Mutating an antibody Fv against a nickel-type superoxide dismutase maturation protease

The target was the nickel-type superoxide dismutase maturation protease from Chloroflexota.

Target sequence: MEGELPRSGWREMALWLIRRRRLFRVTGDSMTPTLMSGAVVMLDPRAYRSRRPQEDEIVVTRHPRNTGLQIVKRVAAVIESRTESSAPSIGLILASDNAAAGADSRTFGPVGLDLVLGKVVSCLRQ

Starting Fv, numbered sequentially along each chain: VH: QVQLVQSGAEVKKPGASVKVSCKAFGYTFIGYDIHWVRQAPGQGLEWVGWINPYNGVTNYAQKFQGRVTMTRDTSISTAYMELSRLRSDDTAVYYCARLYGRGRLGFIWGQGTMVTVSS VL: DIQMTQSPSSVSASVGDRVTIACRASESVNYWFNWYQQRPGKAPQLLIYAAILLQSGVPSRFSGSGSGTDFTLTINSLQPEDFATYYCQQQYSDSPTFGGGTKLEIK

Predicted starting complex, target first:
């Protein structure tokens, strides 16, 4: 099924034990019904070292206007910008799965890759 | 593949009601809002409202408040739009639609249902 | 509701021409903006999303530009199959709304 987040299995637990996964606790309702408040997910902090995020992936980022706050959102679009003096920069248009809850890129605009903490790869428990 | 299949054409008299169905295939029905958009002959696209099939919450365009009711039956992955007190200017093709992907912009459209209101 | 104003309402052009269609939102919609193509008798089809991104399968002669309130769809080197009506749409609010459409007639 498109966009479904798999449950964590033994492979994900093993990867967590060798520090290739991090746990992240979801707060708030912005990702319902995909992720309920209090859900625990597996985060791959190395997912984007050699490739950029893709549409429909779920990511944890720092909030661009409050970098002490971590947020979980879905990638709605990946946009590129170029300047004369730099490599292309990547901006993520982030969306809540529950549009009625939580701020997303409608409020804070595109989010740069430097703020991405990792890809959500599985759900350990809801 | 994601597909939205709508019920067949309807002919109604003024003052009646019509209920159009939209059956969803190839995805988790409760995960995506269903939008309804209509198009009168020769006219533009007009958003009617949406329903969240997970919890049944609706949002209707102000023009249709009090005349439109959107419902769903999650056991058969089907959304419904009912429009009451029909007038001749409700003659239109009615489309259901959902987001192209959960995190993606744009709609995937059903084939449309022609509703004709005439005396 | 956010008002979407398209211009022109119709345009007549020849095969090979460059055509530009404008859409203005009554308030900022950032990148939450789409373009659709509708051929006669058919449902609309997504053409451009996030204001600038080309949907898969759409020919590269189509492009979108703009952000915020002012958006442009450009069609380079018109083809006979481009005869259609084009609609802009904002998806920024809970109540997505459409522009009035631009009918493209090819001679």
């Amino acid at each position: 099924m498109e966009g479904e987040l798999p449950r964590s299995g033994w492979r994900e637990m093993a990867l967590w034990l060798i520090r290739r996964r991090r746990l992240f606790r979801v707060t708030g309702d912005s990702m319902t019904p995909t992720l309920m408040s209090g859900a625990v997910v597996m985060l791959d902090p190395r997912a984007y070292r050699s490739r950029r995020p893709q549409e429909d992936e779920i990511v944890v980022t720092r909030h661009p206007r409050n970098t002490g706050l971590q947020i979980v959102k879905r990638v709605a679009a990946v946009i590129e910008s170029r300047t004369e003096s730099s490599a292309p920069s990547i901006g993520l248009i982030l969306a809540s799965d529950n549009a009625a809850a939580g701020a997303d890129s409608r409020t804070f605009g595109p989010v740069g890759l430097d703020l991405v903490l990792g890809k959500v790869v599985s759900c350990l428990r809801q | 593949q994601v597909q939205l299949v709508q019920s067949g054409a309807e002919v109604k008299k003024p003052g009646a009601s019509v209920k159009v169905s939209c059956k969803a295939f190839g995805y988790t029905f409760i995960g995506y809002d269903i939008h309804w958009v209509r198009q009168a002959p020769g006219q533009g696209l007009e958003w009617v409202g949406w329903i969240n099939p997970y919890n049944g919450v609706t949002n209707y365009a102000q023009k249709f408040q009090g005349r439109v009711t959107m419902t769903r039956d999650t056991s058969i992955s089907t959304a419904y739009m009912e429009l009451s007190r029909l007038r001749s200017d409700d003659t239109a093709v009615y489309y259901c639609a959902r987001l192209y992907g959960r995190g993606r912009l744009g709609f995937i459209w059903g084939q449309g249902t022609m509703v004709t209101v005439s005396s | 509701d956010i008002q979407m104003t398209q211009s022109p309402s119709s345009v007549s052009a020849s095969v090979g021409d460059r055509v530009t269609i404008a859409c203005r939102a009554s308030e900022s919609v950032n990148y939450w903006f789409n373009w659709y193509q509708q051929r006669p008798g058919k449902a609309p089809q997504l053409l451009i999303y996030a204001a600038i991104l080309l949907q898969s399968g759409v020919p590269s002669r189509f492009s979108g530009s703009g952000s915020g309130t002012d958006f442009t769809l450009t069609i380079n080197s018109l083809q006979p199959e481009d005869f259609a009506t084009y609609y802009c749409q904002q998806q920024y609010s809970d109540s997505p709304t459409f522009g009035g459409g631009t009918k493209l007639e090819i001679k």

All structures and changes in binding were computed, not measured.

Step 1 was heavy G103F + light Y49R + light Y92Q, which I'd call a loser for predicted binding. In CDR-H3, heavy F103 lay against target E55 and A76, where glycine had only grazed A76. Light R49, in the framework, formed a salt bridge with target E55 in place of the tyrosine's hydrogen bond and packing. In CDR-L3, light Q92 stayed against target R106 but lost the hydrogen bond made by its own backbone. The new contacts may not have repaid the loss of the tyrosines, though no single mutation could be blamed. The starting design remained the current lead.

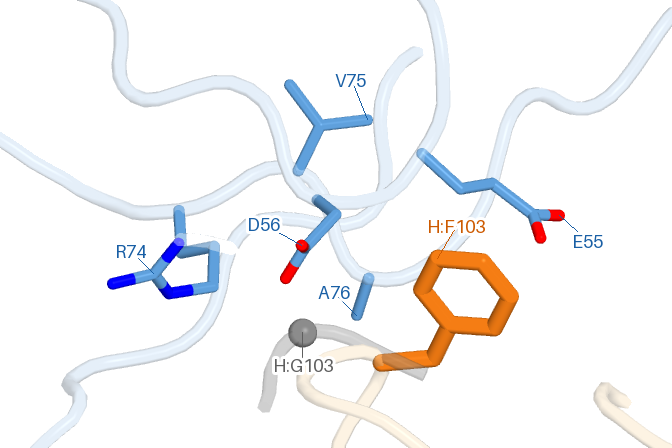
Heavy G103F is shown with the old side chain in gray, the new one in orange, and target E55, D56, R74, V75 and A76 in blue. Each close-up shows one of several predicted models, with close polar atoms joined by dashes; some don't hold up in repeat predictions, and the text doesn't count them.

In step 2, heavy Y100K + light W32F + light Y92F seemed to help predicted binding. Heavy Y100, in CDR-H3, had brushed target E2, and the lysine found no lasting partner. In CDR-L1, the smaller light F32 kept target I93 and R106 while exchanging A95 for S105. Light F92 held its packing and backbone hydrogen bond with target R106 but lost the tyrosine's bond to that residue's backbone. Heavy Y54 also left target P33. These contacts did not readily explain the gain. All three mutations were carried into the current lead.

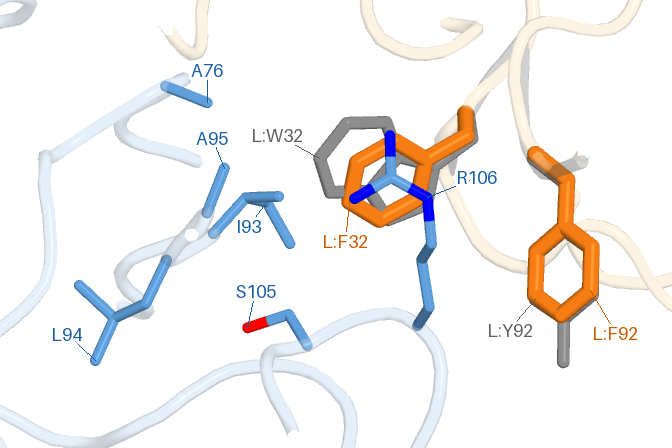
Light W32F + light Y92F are shown with target I93, A95, S105 and R106.

After heavy R102Y + light N30W + light D94F in step 3, the binder was predicted to bind more loosely. Heavy Y102, in CDR-H3, kept the contacts with target R74 and D97 and reached P33, but gave up the arginine's salt bridge to E4. Light W30, in CDR-L1, traded a hydrogen bond to the backbone of target R106 for contact with G109 and P110. Light F94, in CDR-L3, settled against target A99 and A100, where aspartate had only skimmed A99. Added aromatic surface was perhaps a poor substitute for well-placed polar bonds. The set was dropped.

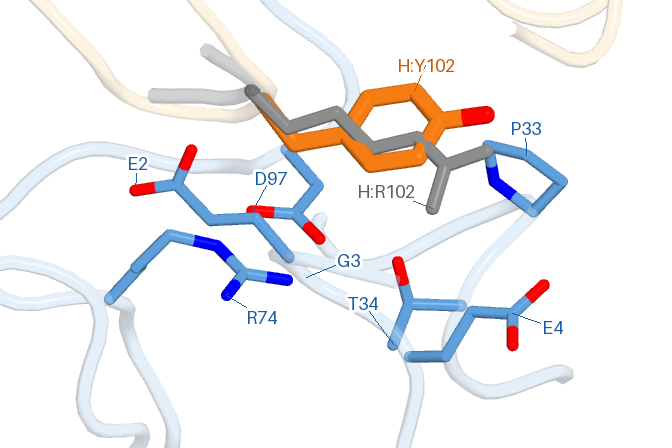
Heavy R102Y is shown with target E4, P33, T34, R74 and D97.

In step 4, the binder bearing heavy G31A was predicted to engage the target about as tightly as the current lead did. Neither glycine nor alanine made a persistent contact from this CDR-H1 position, so the added methyl group apparently had nothing to rest against. Glycine stayed.

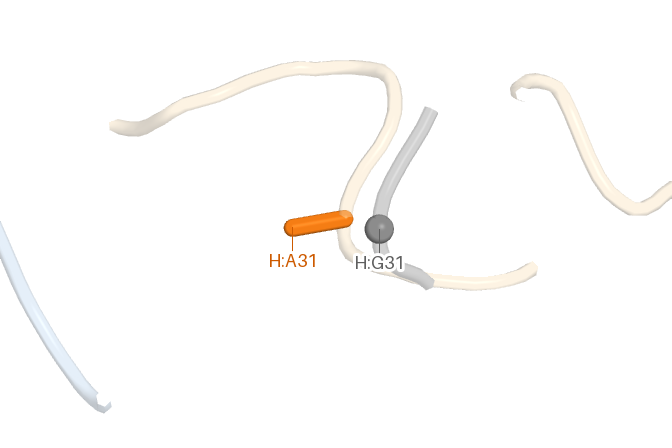
Heavy G31A is shown with no target residue near enough to draw.

Step 5 introduced light F92W, and computed affinity fell below that of the current lead. Tryptophan preserved the packing and backbone hydrogen bond with target R106. Elsewhere, light N30 lost its bond to the backbone of target R106, while heavy R102 gained one to the backbone of target G3. The larger ring may have crowded its neighbors. Phenylalanine was retained.

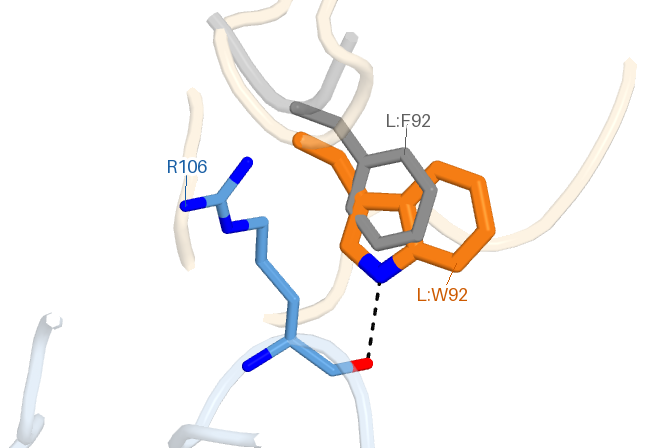
Light F92W is shown with target R106.

In step 6, the light F32Y variant showed sharply reduced predicted binding. The ring still lay against target I93, S105 and R106, and it added a hydrogen bond to the backbone of L94. Heavy T28 also gained a bond to target E4, and heavy Y54 returned to target P33. The contacts alone therefore did not explain the loss. One possibility was that burying the hydroxyl cost more than its bond repaid, since a polar group must shed water to enter an interface. The mutation was discarded.

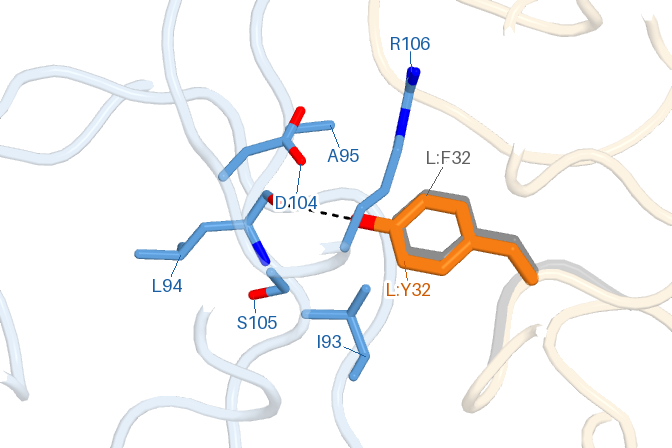
Light F32Y is shown with target I93, L94, S105 and R106.

Step 7 was the reversion light F92Y, which I'd call neutral for predicted binding. Either ring rested against target R106 with the same backbone hydrogen bond, suggesting that a hydroxyl mattered little here. The current lead kept light F92.

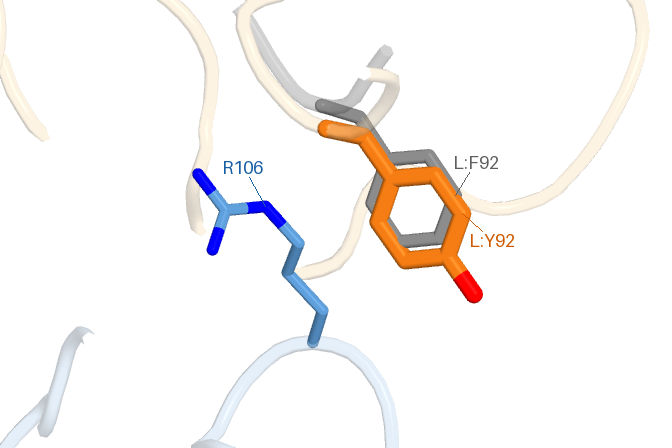
Light F92Y is shown with target R106.

In step 8, the heavy Y32P change seemed to help predicted binding. Like tyrosine, proline only grazed target E2 from CDR-H1. The gains appeared elsewhere, as heavy Y54 in CDR-H2 met target P33 and heavy L105 in CDR-H3 met target A76. Proline restricts the backbone, so it may have favored a loop shape that seated the neighboring loops better. Heavy P32 joined the current lead.

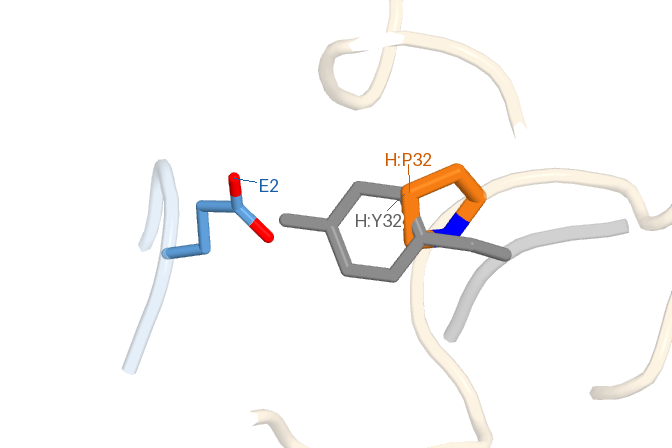
Heavy Y32P is shown with target E2.

After heavy G31A was tried again in step 9, the binder was predicted to bind more tightly. Glycine had lacked a stable contact, but alanine now nestled against target P33, as did the adjacent heavy I30. Heavy R102 shifted its packing from target P33 to G3. The only sequence difference from step 4 was heavy P32, which plausibly brought the methyl group within reach of the target. A neutral mutation can thus be worth revisiting once a neighbor has changed. Heavy A31 was carried forward.

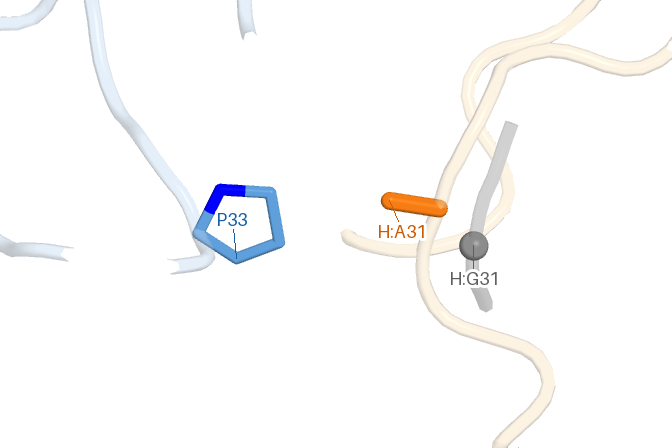
Heavy G31A is shown with target P33.

In step 10, the binder bearing heavy K100N was predicted to engage the target less tightly than the current lead did. Lysine had been in glancing contact with target E2, whereas asparagine held no lasting contact. Charges attract at a distance, so lysine may have complemented the target's acidic N-terminal stretch in a way that neither asparagine nor the original tyrosine could. Lysine stayed.

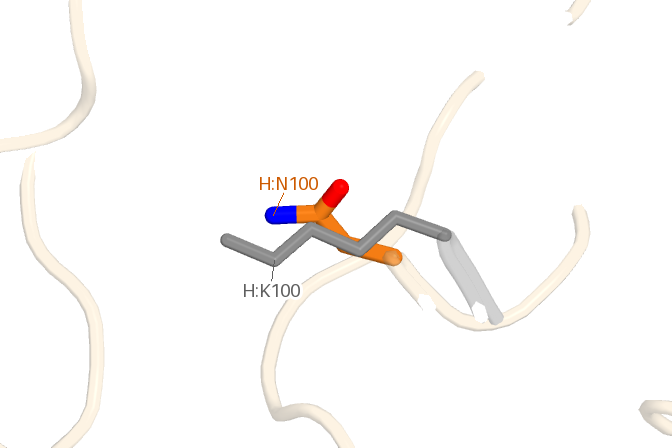
Heavy K100N is shown with no target residue near enough to draw.

Step 11 repeated light F92Y, and computed affinity roughly matched that of the current lead. Tyrosine still leaned on target R106, although the backbones of light residues 91 and 92 no longer hydrogen-bonded to it. As in step 7, either six-membered ring appeared to serve. Light F92 was kept.

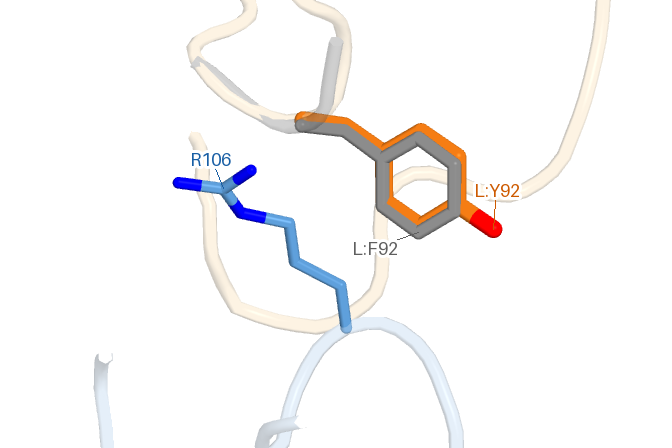
Light F92Y is shown beside target R106.

In step 12, the light Y31W variant showed essentially unchanged predicted binding. From CDR-L1, tyrosine had covered target I79, I93 and P110, while tryptophan covered only the isoleucines. An aromatic face over those hydrophobic side chains may have been the main requirement. The current lead kept tyrosine.

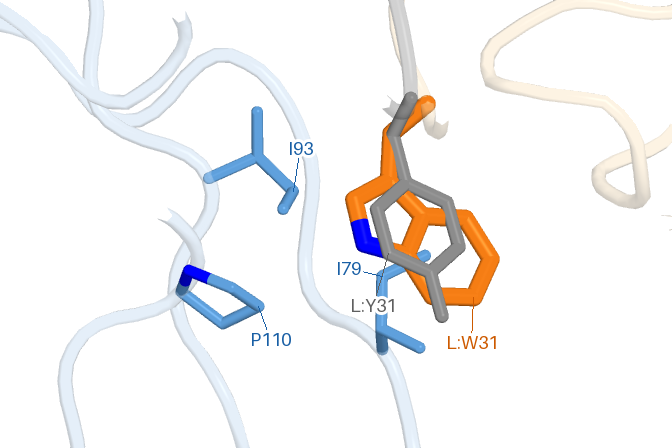
Light Y31W is shown with target I79, I93 and P110.

Step 13 was the reversion light F32W, which I'd call neutral for predicted binding. Tryptophan kept target I93, S105 and R106 and extended to A95 and D104, but light N30 and Q91 lost their hydrogen bonds to target R106. These effects may have canceled, and light F32 stayed. With both light-chain reversions neutral, heavy Y100K became the likeliest source of the gain in step 2, although it was never tested alone.

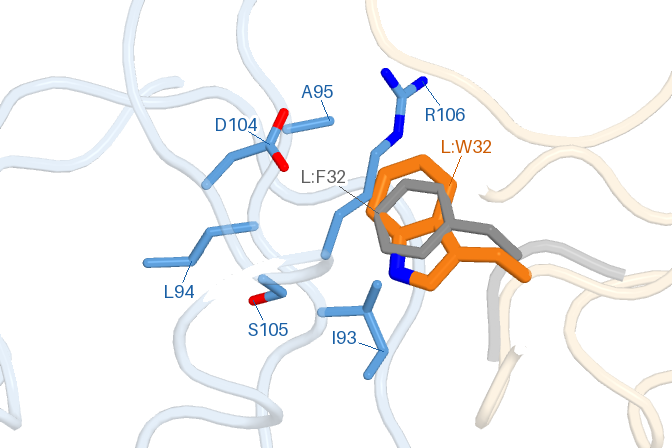
Light F32W is shown with target I93, A95, D104, S105 and R106.

In step 14, heavy I30F + light F32L + light Y49H seemed to hurt predicted binding badly. In CDR-H1, heavy F30 lost the isoleucine's contact with target P33, and heavy A31 came away too. Light L32 touched target R106 but no longer reached I93 or S105. Light H49 preserved the tyrosine's hydrogen bond and packing with target E55. In addition, heavy R102 left target G3, and heavy R104 lost its salt bridge to target D56. Poorer packing on both chains probably contributed, but the mutations were not separated. None was kept.

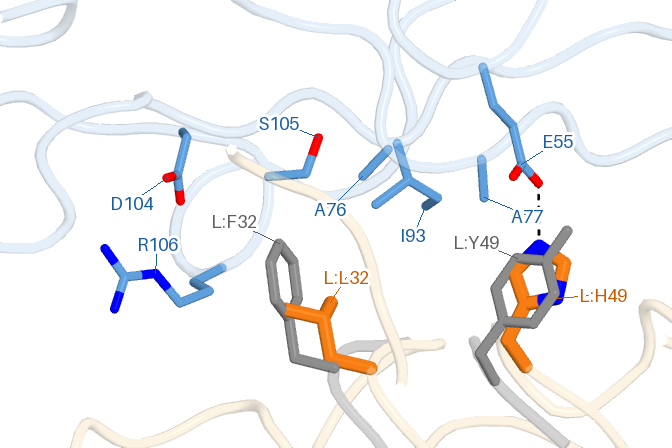
Light F32L + light Y49H are shown with target E55, I93, S105 and R106.

The best design was therefore the one from step 9, carrying heavy G31A + heavy Y32P + heavy Y100K + light W32F + light Y92F. Its predicted binding was far better than the starting design's, and its interface was modeled with confidence.

Final Fv: VH: QVQLVQSGAEVKKPGASVKVSCKAFGYTFIAPDIHWVRQAPGQGLEWVGWINPYNGVTNYAQKFQGRVTMTRDTSISTAYMELSRLRSDDTAVYYCARLKGRGRLGFIWGQGTMVTVSS VL: DIQMTQSPSSVSASVGDRVTIACRASESVNYFFNWYQQRPGKAPQLLIYAAILLQSGVPSRFSGSGSGTDFTLTINSLQPEDFATYYCQQQFSDSPTFGGGTKLEIK

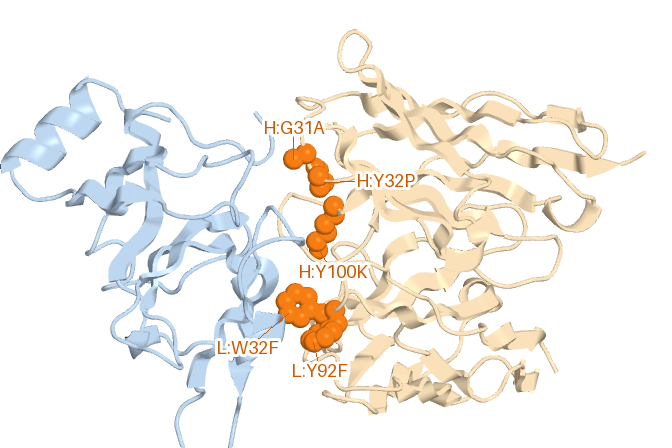
The whole final complex is shown with the target in pale blue, the binder in pale orange, and side chains that differ from the start as orange spheres.

Overall, the predictions favored positive charge in CDR-H3 facing the target's acidic residues. Heavy R98 paired with target E2, heavy R102 with target E4, and heavy R104 with target E55 and D56, while light Y49 hydrogen-bonded to target E55. Lysine was preferred at heavy 100 even without a salt bridge. The predictions also favored proline at heavy 32 and, alongside it, alanine at heavy 31, which joined heavy I30 and Y54 around target P33.

On the light chain, they favored aromatic rings over target I79, I93 and R106: tyrosine or tryptophan at light 31, phenylalanine or tryptophan at light 32, and phenylalanine or tyrosine at light 92. Light I52 and L53 added hydrophobic cover for target I79, and light N30 bonded to the target backbone at S105 and R106. The clearest things to avoid were tyrosine at light 32, tryptophan at light 92 and asparagine at heavy 100. Less certainly, because they were tried only in combinations, the predictions argued against leucine at light 32, phenylalanine at heavy 30, and trading the polar contacts of heavy R102 or light N30 for aromatic bulk.